# Antibody Fv variants against a bacterial carrier domain-containing protein

The target was a bacterial carrier domain-containing protein.

Target sequence: MTEQEIRQILLDALENLFEIDVSQVSGSTHLYEDLEIDSIDAIDLIDHIKRQTGHKLQAEDFRAVRTIDDVVAAVLNKAEQV

Starting Fv, numbered sequentially along each chain: VH: QVQLQESGPGLVKPSETLSLTCTVSGFPVEYGRLHWVRQAPGKGLEWLGVIYSSRGAVYNTPFTSRLTISVDTSKNQFSLKLSSVTAADTAVYYCARGVRKVIKHWGQGTLVTVSS VL: EIVLTQSPDFQSVTPKEKVTITCRASQSVGKYLHWYQQKPDQSPKLLIKHASTLMSGIPSRFSGSGSGTDFTLTINSLEAEDAATYYCQQSESLPYTFGQGTKLEIK

In silico complex, binder last:
């Protein structure tokens, strides 16, 4: 699974779950401050990505995540562990 | 597009349980926040509670002993049960979906009358 | 619980006039203050989220401002279709609460 595929899954989730206008979202966009997502929303996002990718993602895999690029990197790192 | 529709009996006897179902389309109920709000005739909006499908429910303080909100993911529905009703529980009941911390999508509402 | 107090409770307004509705919170809600419009026999409709973000499809004559405890909904040139009851609502903390509502009528 490529970085671009993971990024598209994330952007689709932001749009479909949270109704975020993804045309304004970049890799440097902050999840909590810029997208106004709280910790409950973040868990829902992680659960959705887990279902879409089939990877065993958990909240601790995202502890230091702050930006869209950080989320993509965390998912990509988990996918490489298979 | 997200749509919500309330269903259930329009008339409930005092001391019985008010039971309503919200059928959701265009959005899986296992995500987001699912709210119940009511409005007594001629009165304002009263928030009853919210459920997070994976995290349980939070109820407004006056209702903590009488209110249960639950989710049925197989039918894409969530429901409200309010026990021991009185005439004061007569209201239009709305189900709603939160998008993040914002209640955005509303059902059309259903009037429930509690006969005295 | 956070109490939201709207002002005025009722206002009769001439078309094309500017209308201002205020909402005061009993404690800070940051920007988690939202405005709804409700016409008779209809569900509430979200107009403005996060104090000032106009929802898609809402006419630009509606605007919102404020943060913390003091918030304002403005209709810059009232239309006849704007006759409705308007509610503020906070989502800073549970339980979520609504203001008591402001009913606008057209003269």
């Amino acid at each position: 699974m490529t970085e671009q595929e993971i990024r598209q899954i994330l952007l689709d989730a932001l749009e479909n779950l949270f109704e975020i206008d993804v045309s304004q979202v970049s890799g440097s966009t902050h999840l909590y401050e810029d997208l106004e997502i709280d910790s409950i929303d973040a868990i829902d996002l992680i659960d959705h990505i887990k279902r879409q990718t089939g990877h065993k993602l958990q909240a601790e895999d995202f502890r230091a995540v702050r930006t869209i690029d950080d989320v993509v990197a965390a998912v990509l790192n988990k996918a490489e562990q298979v | 597009q997200v749509q919500l529709q309330e269903s259930g009996p329009g008339l409930v006897k005092p001391s019985e349980t008010l039971s309503l179902t919200c059928t959701v389309s265009g959005f899986p109920v296992e995500y987001g926040r699912l709210h119940w709000v009511r409005q007594a005739p001629g009165k304002g909006l009263e928030w009853l509670g919210v459920i997070y499908s994976s995290r349980g429910a939070v109820y407004n303080t006056p209702f903590t002993s009488r209110l249960t909100i639950s989710v049925d993911t197989s039918k894409n529905q969530f429901s409200l049960k309010l026990s021991s009703v009185t005439a004061a529980d007569t209201a239009v009941y709305y189900c709603a979906r939160g998008v993040r911390k914002v209640i955005k999508h509303w059902g059309q509402g259903t009037l429930v009358t509690v006969s005295s | 619980e956070i109490v939201l107090t709207q002002s005025p409770d009722f206002q009769s307004v001439t078309p094309k006039e500017k209308v201002t509705i205020t909402c005061r919170a009993s404690q800070s809600v940051g920007k988690y203050l939202h405005w709804y419009q409700q016409k008779p026999d209809q569900s509430p409709k979200l107009l403005i989220k996060h104090a000032s973000t106009l929802m898609s499809g809402i006419p630009s004559r509606f605007s919102g401002s404020g943060s913390g405890t003091d918030f304002t909904l403005t209709i810059n040139s009232l239309e006849a279709e704007d006759a409705a009851t308007y509610y503020c609502q906070q989502s800073e903390s549970l339980p979520y609460t609504f203001g008591q509502g402001t009913k606008l009528e057209i003269k």

All structures and outcomes described here were predicted by computation, and none was measured in an experiment.

## Trial 1: VH R97S

Swapping VH R97 in CDR-H3 for serine left predicted binding unchanged. The arginine had formed a salt bridge with target E19 and a hydrogen bond to the backbone of target L17, whereas the short serine made no stable contact. Meanwhile, VH R100 gained a hydrogen bond to the target E19 backbone and packing against target E36, which may have offset the loss. The starting Fv remained the parent sequence.

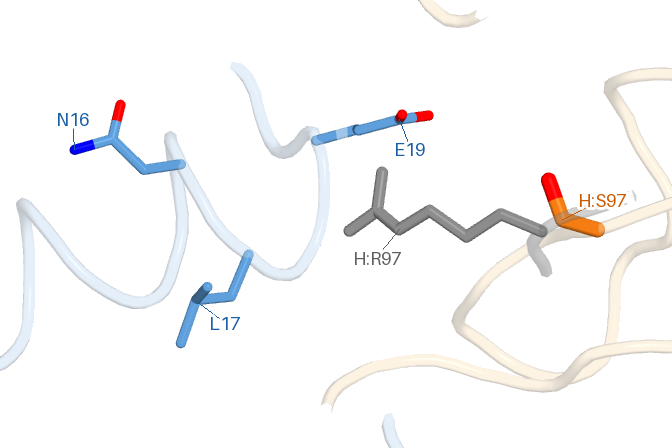
VH R97S near target N16, L17 and E19, with the old side chain in gray, the new one in orange and target residues in blue. Here and below, any dashes link polar atoms that lie close in one sampled model; the text counts only contacts that most of the models share.

## Trial 2: VH V99I

With VH V99I in CDR-H3, the modelled interface held steady. Valine lay against target F18 and E19, and isoleucine, also branched and hydrophobic but one carbon larger, met the same residues. The added bulk found no new partner, and the swap was not kept.

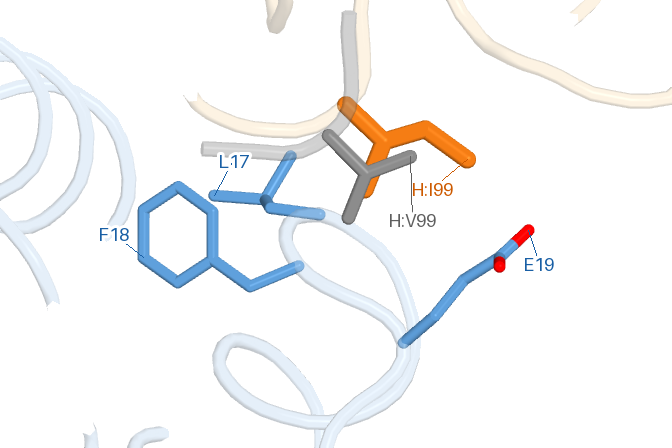
VH V99I beside target L17, F18 and E19.

## Trial 3: VH R100Y

The CDR-H3 swap VH R100Y greatly reduced predicted binding. Arginine had hydrogen-bonded to the backbone of target F18 and L35 while resting against target F18, I20, I37 and D41. The tyrosine variant could not be placed reliably on the target, so its contacts were uncertain. A rigid ring probably could not replace a long, flexible side chain whose tip donates hydrogen bonds in several directions. Arginine was retained.

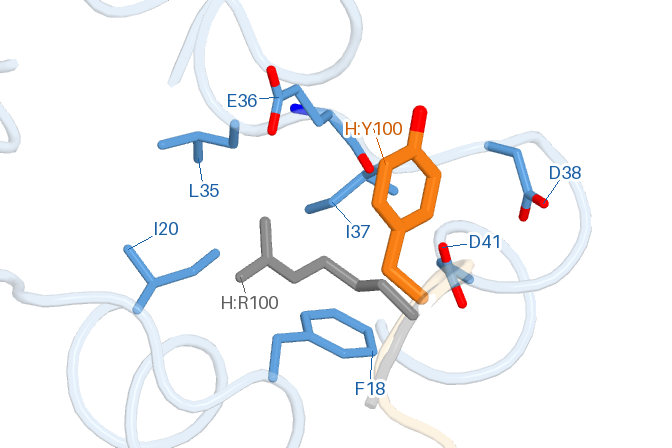
VH R100Y, superimposed on the pose of the parent sequence, with target F18, I20, L35, E36, I37, D38 and D41.

## Trial 4: VH Y31Q

Predicted binding was about the same after VH Y31Q in CDR-H1. Tyrosine had contacted target L17, H48 and R51 and hydrogen-bonded to R51; glutamine kept only the packing against L17. The contacts did not explain why this smaller footprint was tolerated. The parent sequence kept its tyrosine.

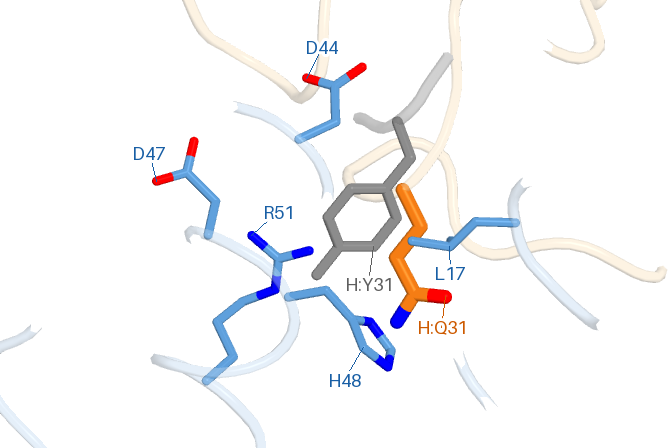
VH Y31Q with target L17, D44, D47, H48 and R51.

## Trial 5: VH S54P

VH S54P, in CDR-H2, made no appreciable difference to the modelled interface. Serine had only grazed target D44 and D47. Proline instead brushed target I43, and the neighbouring VH R55 lost its packing against that residue. The position appeared peripheral enough to accept a more constrained backbone without benefit, and the swap was not carried forward.

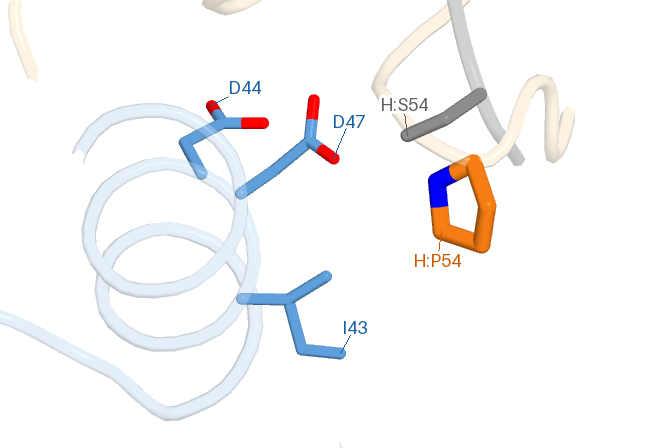
VH S54P next to target I43, D44 and D47.

## Trial 6: VH S53G

The modelled interface improved with VH S53G in CDR-H2. Neither serine nor glycine made a lasting contact with the target, but VH Y31 gained packing against target D44. The benefit was therefore probably indirect: removing the side chain may have given the adjoining loops room or freedom to settle against the target helix. This variant became the parent sequence.

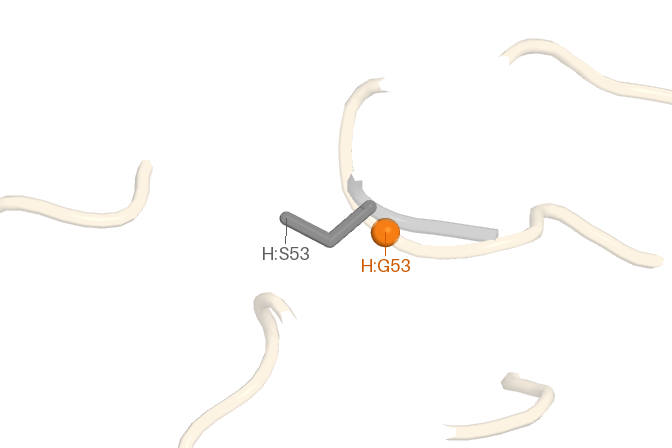
VH S53G, with no target residue near enough to be shown.

## Trial 7: VH V99I

Repeated on the parent sequence carrying VH G53, VH V99I reduced predicted binding. Isoleucine again preserved the packing against target F18 and E19. This time, however, VH F27 lost contact with target L17, and VH H105 lost its hydrogen bond to target E19. The extra bulk, tolerated earlier, may have disturbed neighbouring contacts in this background. Valine stayed.

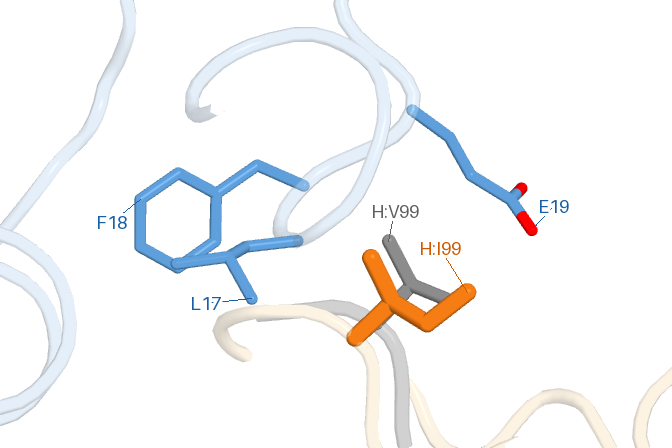
VH V99I alongside target L17, F18 and E19.

## Trial 8: VH H105V

The modelled interface deteriorated with VH H105V, at the end of CDR-H3. Histidine had hydrogen-bonded to target E19, which the nonpolar valine side chain could not do, and valine found no other stable contact. VH R100 gained packing against target I37, apparently too little to make up for the lost polar interaction. The swap was discarded.

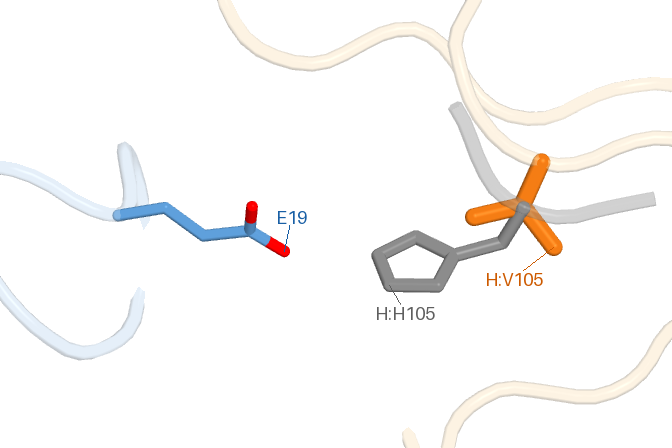
VH H105V and target E19.

## Trial 9: VL H50Y

In CDR-L2, VL H50Y left predicted binding essentially unchanged. The histidine's hydrogen bond to target E36 gave way to tyrosine packing against the same glutamate. These ways of meeting the target loop seemed to be of similar value, and histidine was retained.

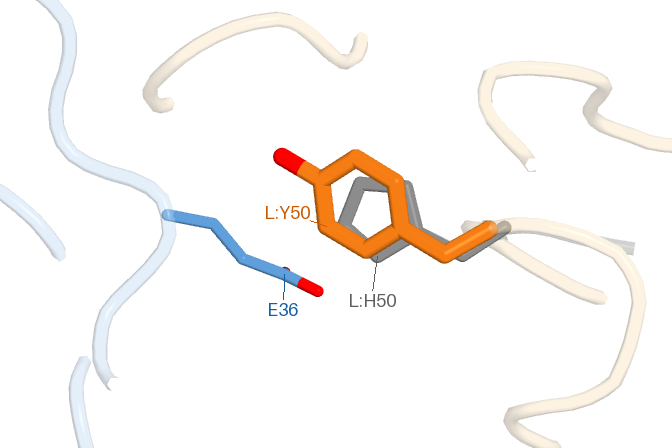
VL H50Y beside target E36.

## Trial 10: VH R33K

Predicted binding was improved by VH R33K in CDR-H1. Lysine preserved the arginine's salt bridges to target D38 and D41 and added packing against target I40. Elsewhere, target E36 gained a salt bridge from VH R100 and packing from VL H50, while VH R100 lost its contact with target D41. The smaller charged tip of lysine may have fitted this acidic patch better, letting its aliphatic stem lie against the isoleucine. The swap joined VH S53G in the parent sequence.

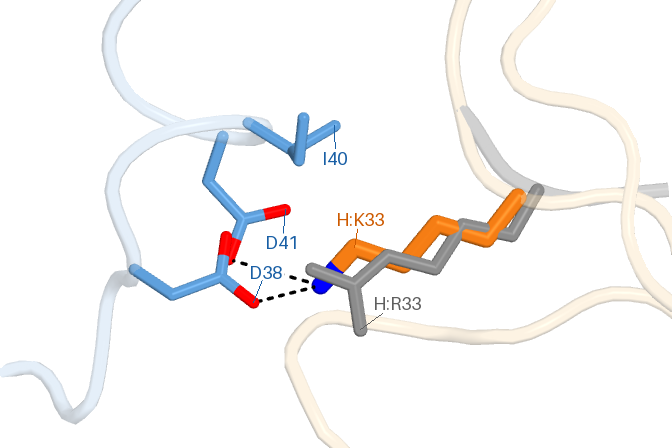
VH R33K with target D38, I40 and D41.

## Trial 11: VH R100G

With VH R100G, the modelled interface deteriorated sharply. Glycine gave up the hydrogen bonds to the target F18 and L35 backbone, the packing against target F18, I20 and I37, and the salt bridge to target E36. Only faint contacts with target E36, D38 and D41 were left. New contacts from VH H105 to target E19 and a salt bridge from VL K49 to target E36 evidently could not replace the missing side chain. The parent sequence was kept.

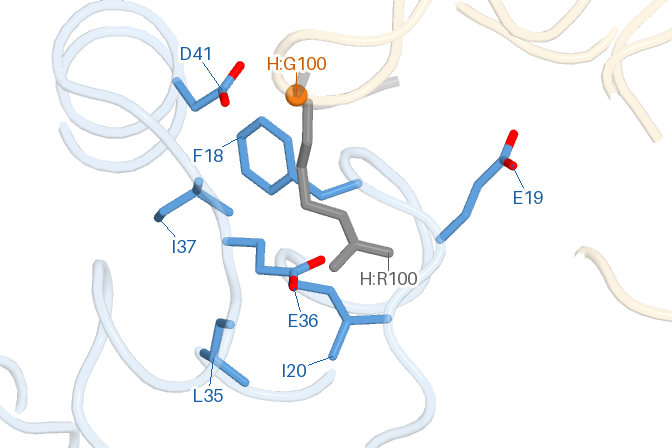
VH R100G among target F18, E19, I20, L35, E36, I37 and D41.

## Trial 12: VH Y52R

VH Y52R in CDR-H2 caused a large reduction in predicted binding. Arginine lay against target I40 just as tyrosine had, and VH Y31 gained a hydrogen bond to target R51, so the contacts did not account for the result. Possibly an aromatic ring covered the hydrophobic isoleucine better than a charged, flexible chain, despite the acidic surroundings. Tyrosine remained in place.

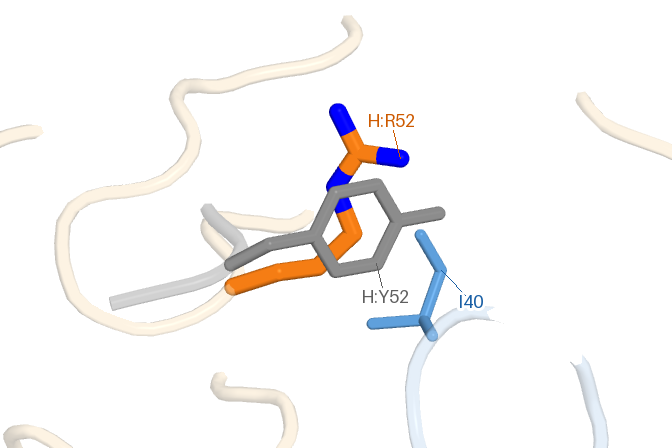
VH Y52R next to target I40.

## Trial 13: VH R97Y

Predicted binding was strongly reduced by VH R97Y in CDR-H3. Tyrosine only skimmed target L17, losing the hydrogen bond to its backbone and the salt bridge to target E19. VH V99 also lost its packing against target E19, and VH R100 its salt bridge to target E36, although VH Y31 gained a hydrogen bond to target R51. Because serine had been tolerated here, disruption of the loop by the bulky ring seemed a likelier cause than loss of charge alone. The swap was dropped.

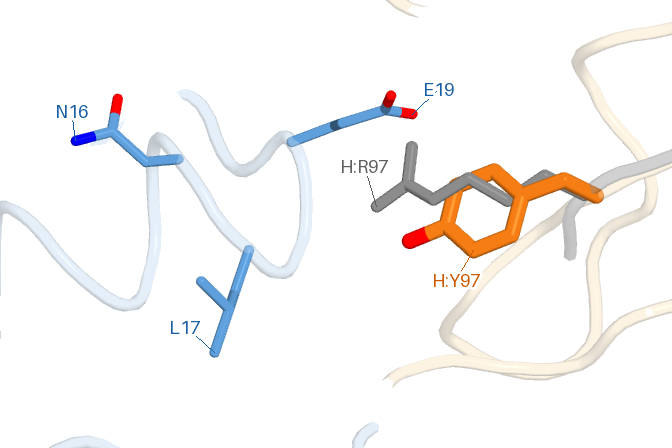
VH R97Y near target N16, L17 and E19.

## Trial 14: VH L34W

VH L34W, in CDR-H1, improved the modelled interface. Neither leucine nor tryptophan held a contact with the target, but VH Y31 gained hydrogen bonds to target D47 and R51. This position usually points into the core of a VH domain, so the larger ring may have supported the loop from beneath and adjusted how it met the target helix. The swap entered the parent sequence alongside VH R33K and S53G.

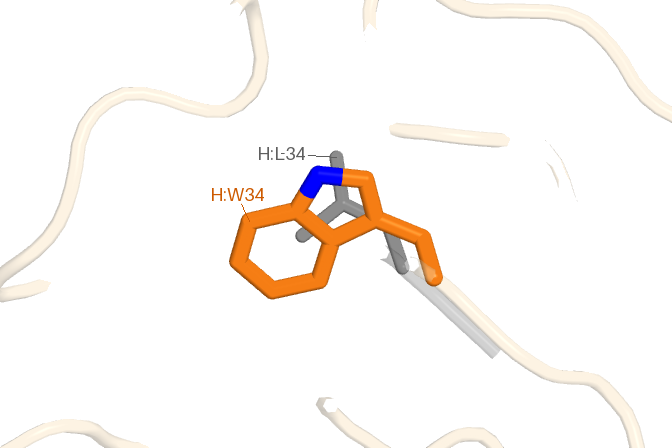
VH L34W, with no target residue within drawing range.

## Trial 15: VH R100N

After VH R100N in CDR-H3, predicted binding was reduced. Arginine had hydrogen-bonded to the backbone of target F18 and L35 and packed against target F18, I20, E36 and I37. Asparagine made only marginal contact with target L35 and E36; its amide can donate hydrogen bonds but probably lacked the reach. VL Y32 gained a hydrogen bond to target E36, while VL H50 lost its bond and packing there. The swap was not adopted.

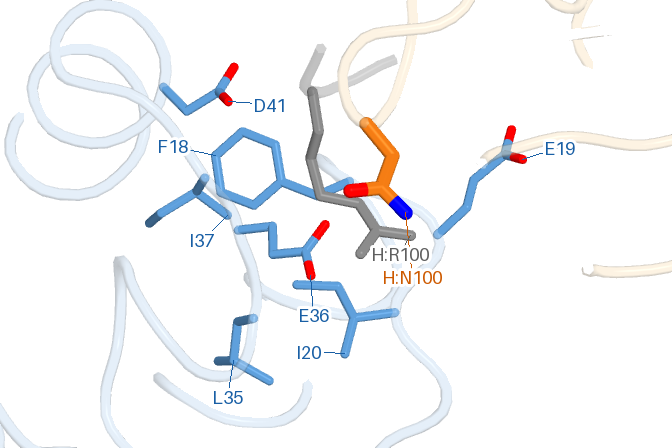
VH R100N with target F18, E19, I20, L35, E36, I37 and D41.

## Trial 16: VH R100Y

When VH R100Y was tried on the updated parent sequence, the modelled interface again deteriorated greatly. Tyrosine rested against target E36, I37 and D38, but reproduced neither the arginine's backbone hydrogen bonds nor its packing against target F18 and I20. VH V99 also came away from target F18 and E19, and VH Y31 lost its hydrogen bond to target R51. The ring appeared to engage just one side of a site that arginine spanned. Arginine was kept.

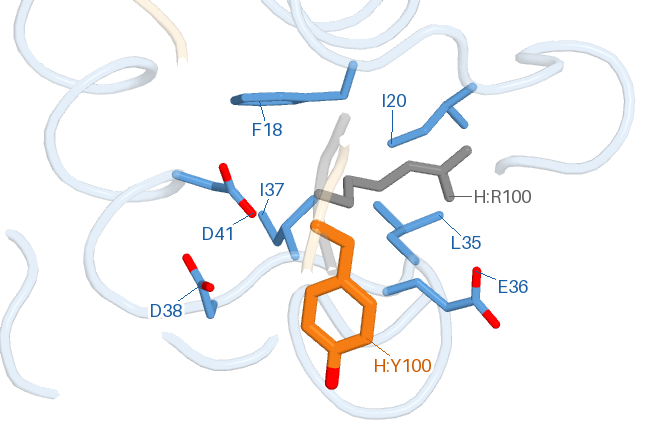
VH R100Y among target F18, I20, L35, E36, I37, D38 and D41.

## Trial 17: VH R97Q

Predicted binding was unchanged by VH R97Q in CDR-H3. Glutamine lost the hydrogen bond to the target L17 backbone and replaced the salt bridge to target E19 with a glancing contact, while VH H105 gained packing against that glutamate. Together with the serine and tyrosine variants, this suggested that the position could do without its charge if the replacement was polar and not bulky. The parent sequence stayed as it was.

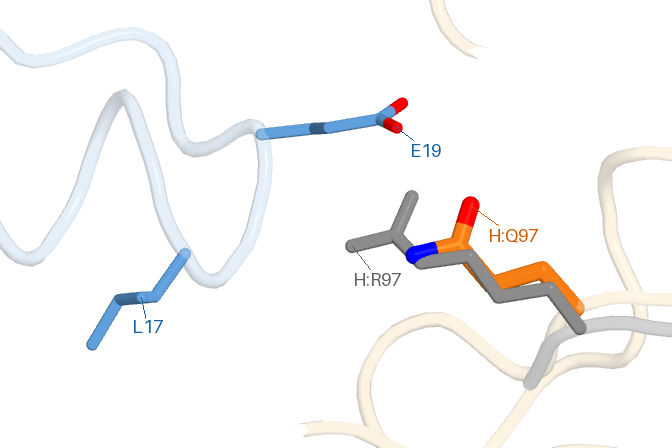
VH R97Q beside target L17 and E19.

## Trial 18: VH G32K

The CDR-H1 swap VH G32K made the modelled interface deteriorate severely. Glycine had hydrogen-bonded through its backbone to target D44. Lysine instead packed against target L17 and bonded to its backbone, while VH R97 lost its own bond there. VH Y31 also lost its hydrogen bond and packing with target D47. A long side chain probably prevented the loop's close approach to the helix, and glycine was retained.

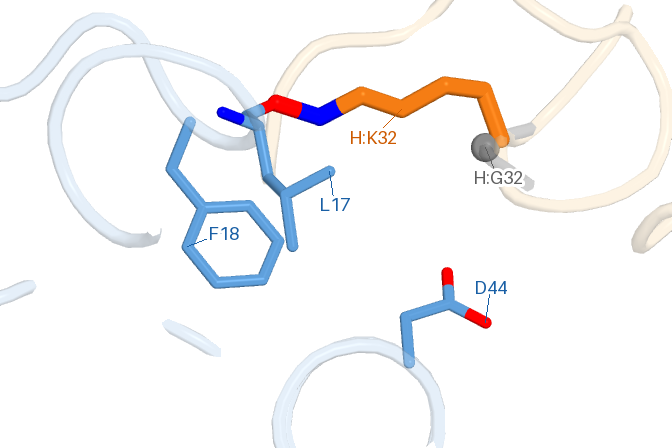
VH G32K with target L17, F18 and D44.

## The Fv with VH R33K, L34W and S53G

The best-ranked design carried VH R33K, L34W and S53G, with VL unaltered. Its predicted binding was greatly improved over the starting Fv, and its interface was modelled with confidence.

Final sequence: VH: QVQLQESGPGLVKPSETLSLTCTVSGFPVEYGKWHWVRQAPGKGLEWLGVIYGSRGAVYNTPFTSRLTISVDTSKNQFSLKLSSVTAADTAVYYCARGVRKVIKHWGQGTLVTVSS VL: EIVLTQSPDFQSVTPKEKVTITCRASQSVGKYLHWYQQKPDQSPKLLIKHASTLMSGIPSRFSGSGSGTDFTLTINSLEAEDAATYYCQQSESLPYTFGQGTKLEIK

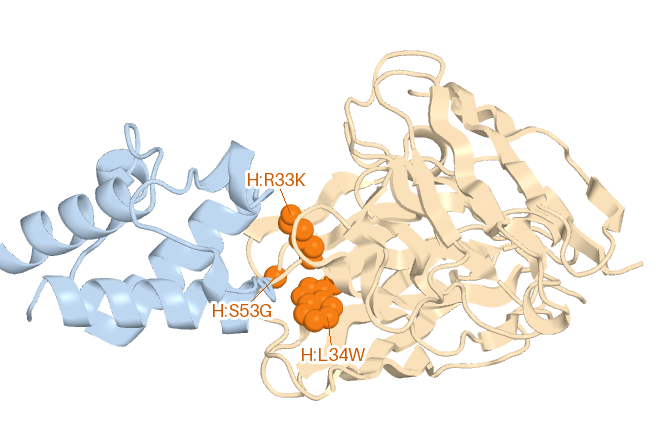
The whole final complex, with the target in pale blue, the Fv in pale orange and side chains that differ from the start as orange spheres.

## What the predictions favored against this target

The predictions favored well-placed positive side chains against a largely acidic surface. VH position 100 called for arginine, which linked the backbone of target F18 and L35 while packing among hydrophobic residues; glycine, asparagine and tyrosine all reduced predicted binding. At VH position 33, lysine was preferred to arginine for pairing with target D38 and D41 beside I40. Further salt bridges joined VH E30 to target R51, VH R55 to target D44 and VH K104 to target E19, although these positions were never varied.

Shape also mattered. The models favored glycine at VH position 32 against target D44, tyrosine at VH position 52 over target I40, valine at VH position 99 against target F18 and E19, and a polar histidine at VH position 105. VH G53 and W34 helped without steady target contact, probably by positioning the loops. Glutamine at VH position 31, proline at VH position 54, serine or glutamine at VH position 97 and tyrosine at VL position 50 were each tolerated without gain.

The predictions argued against replacing VH R100, placing a bulky ring at VH position 97, or introducing long basic side chains at VH positions 32 and 52 simply because the target is acidic.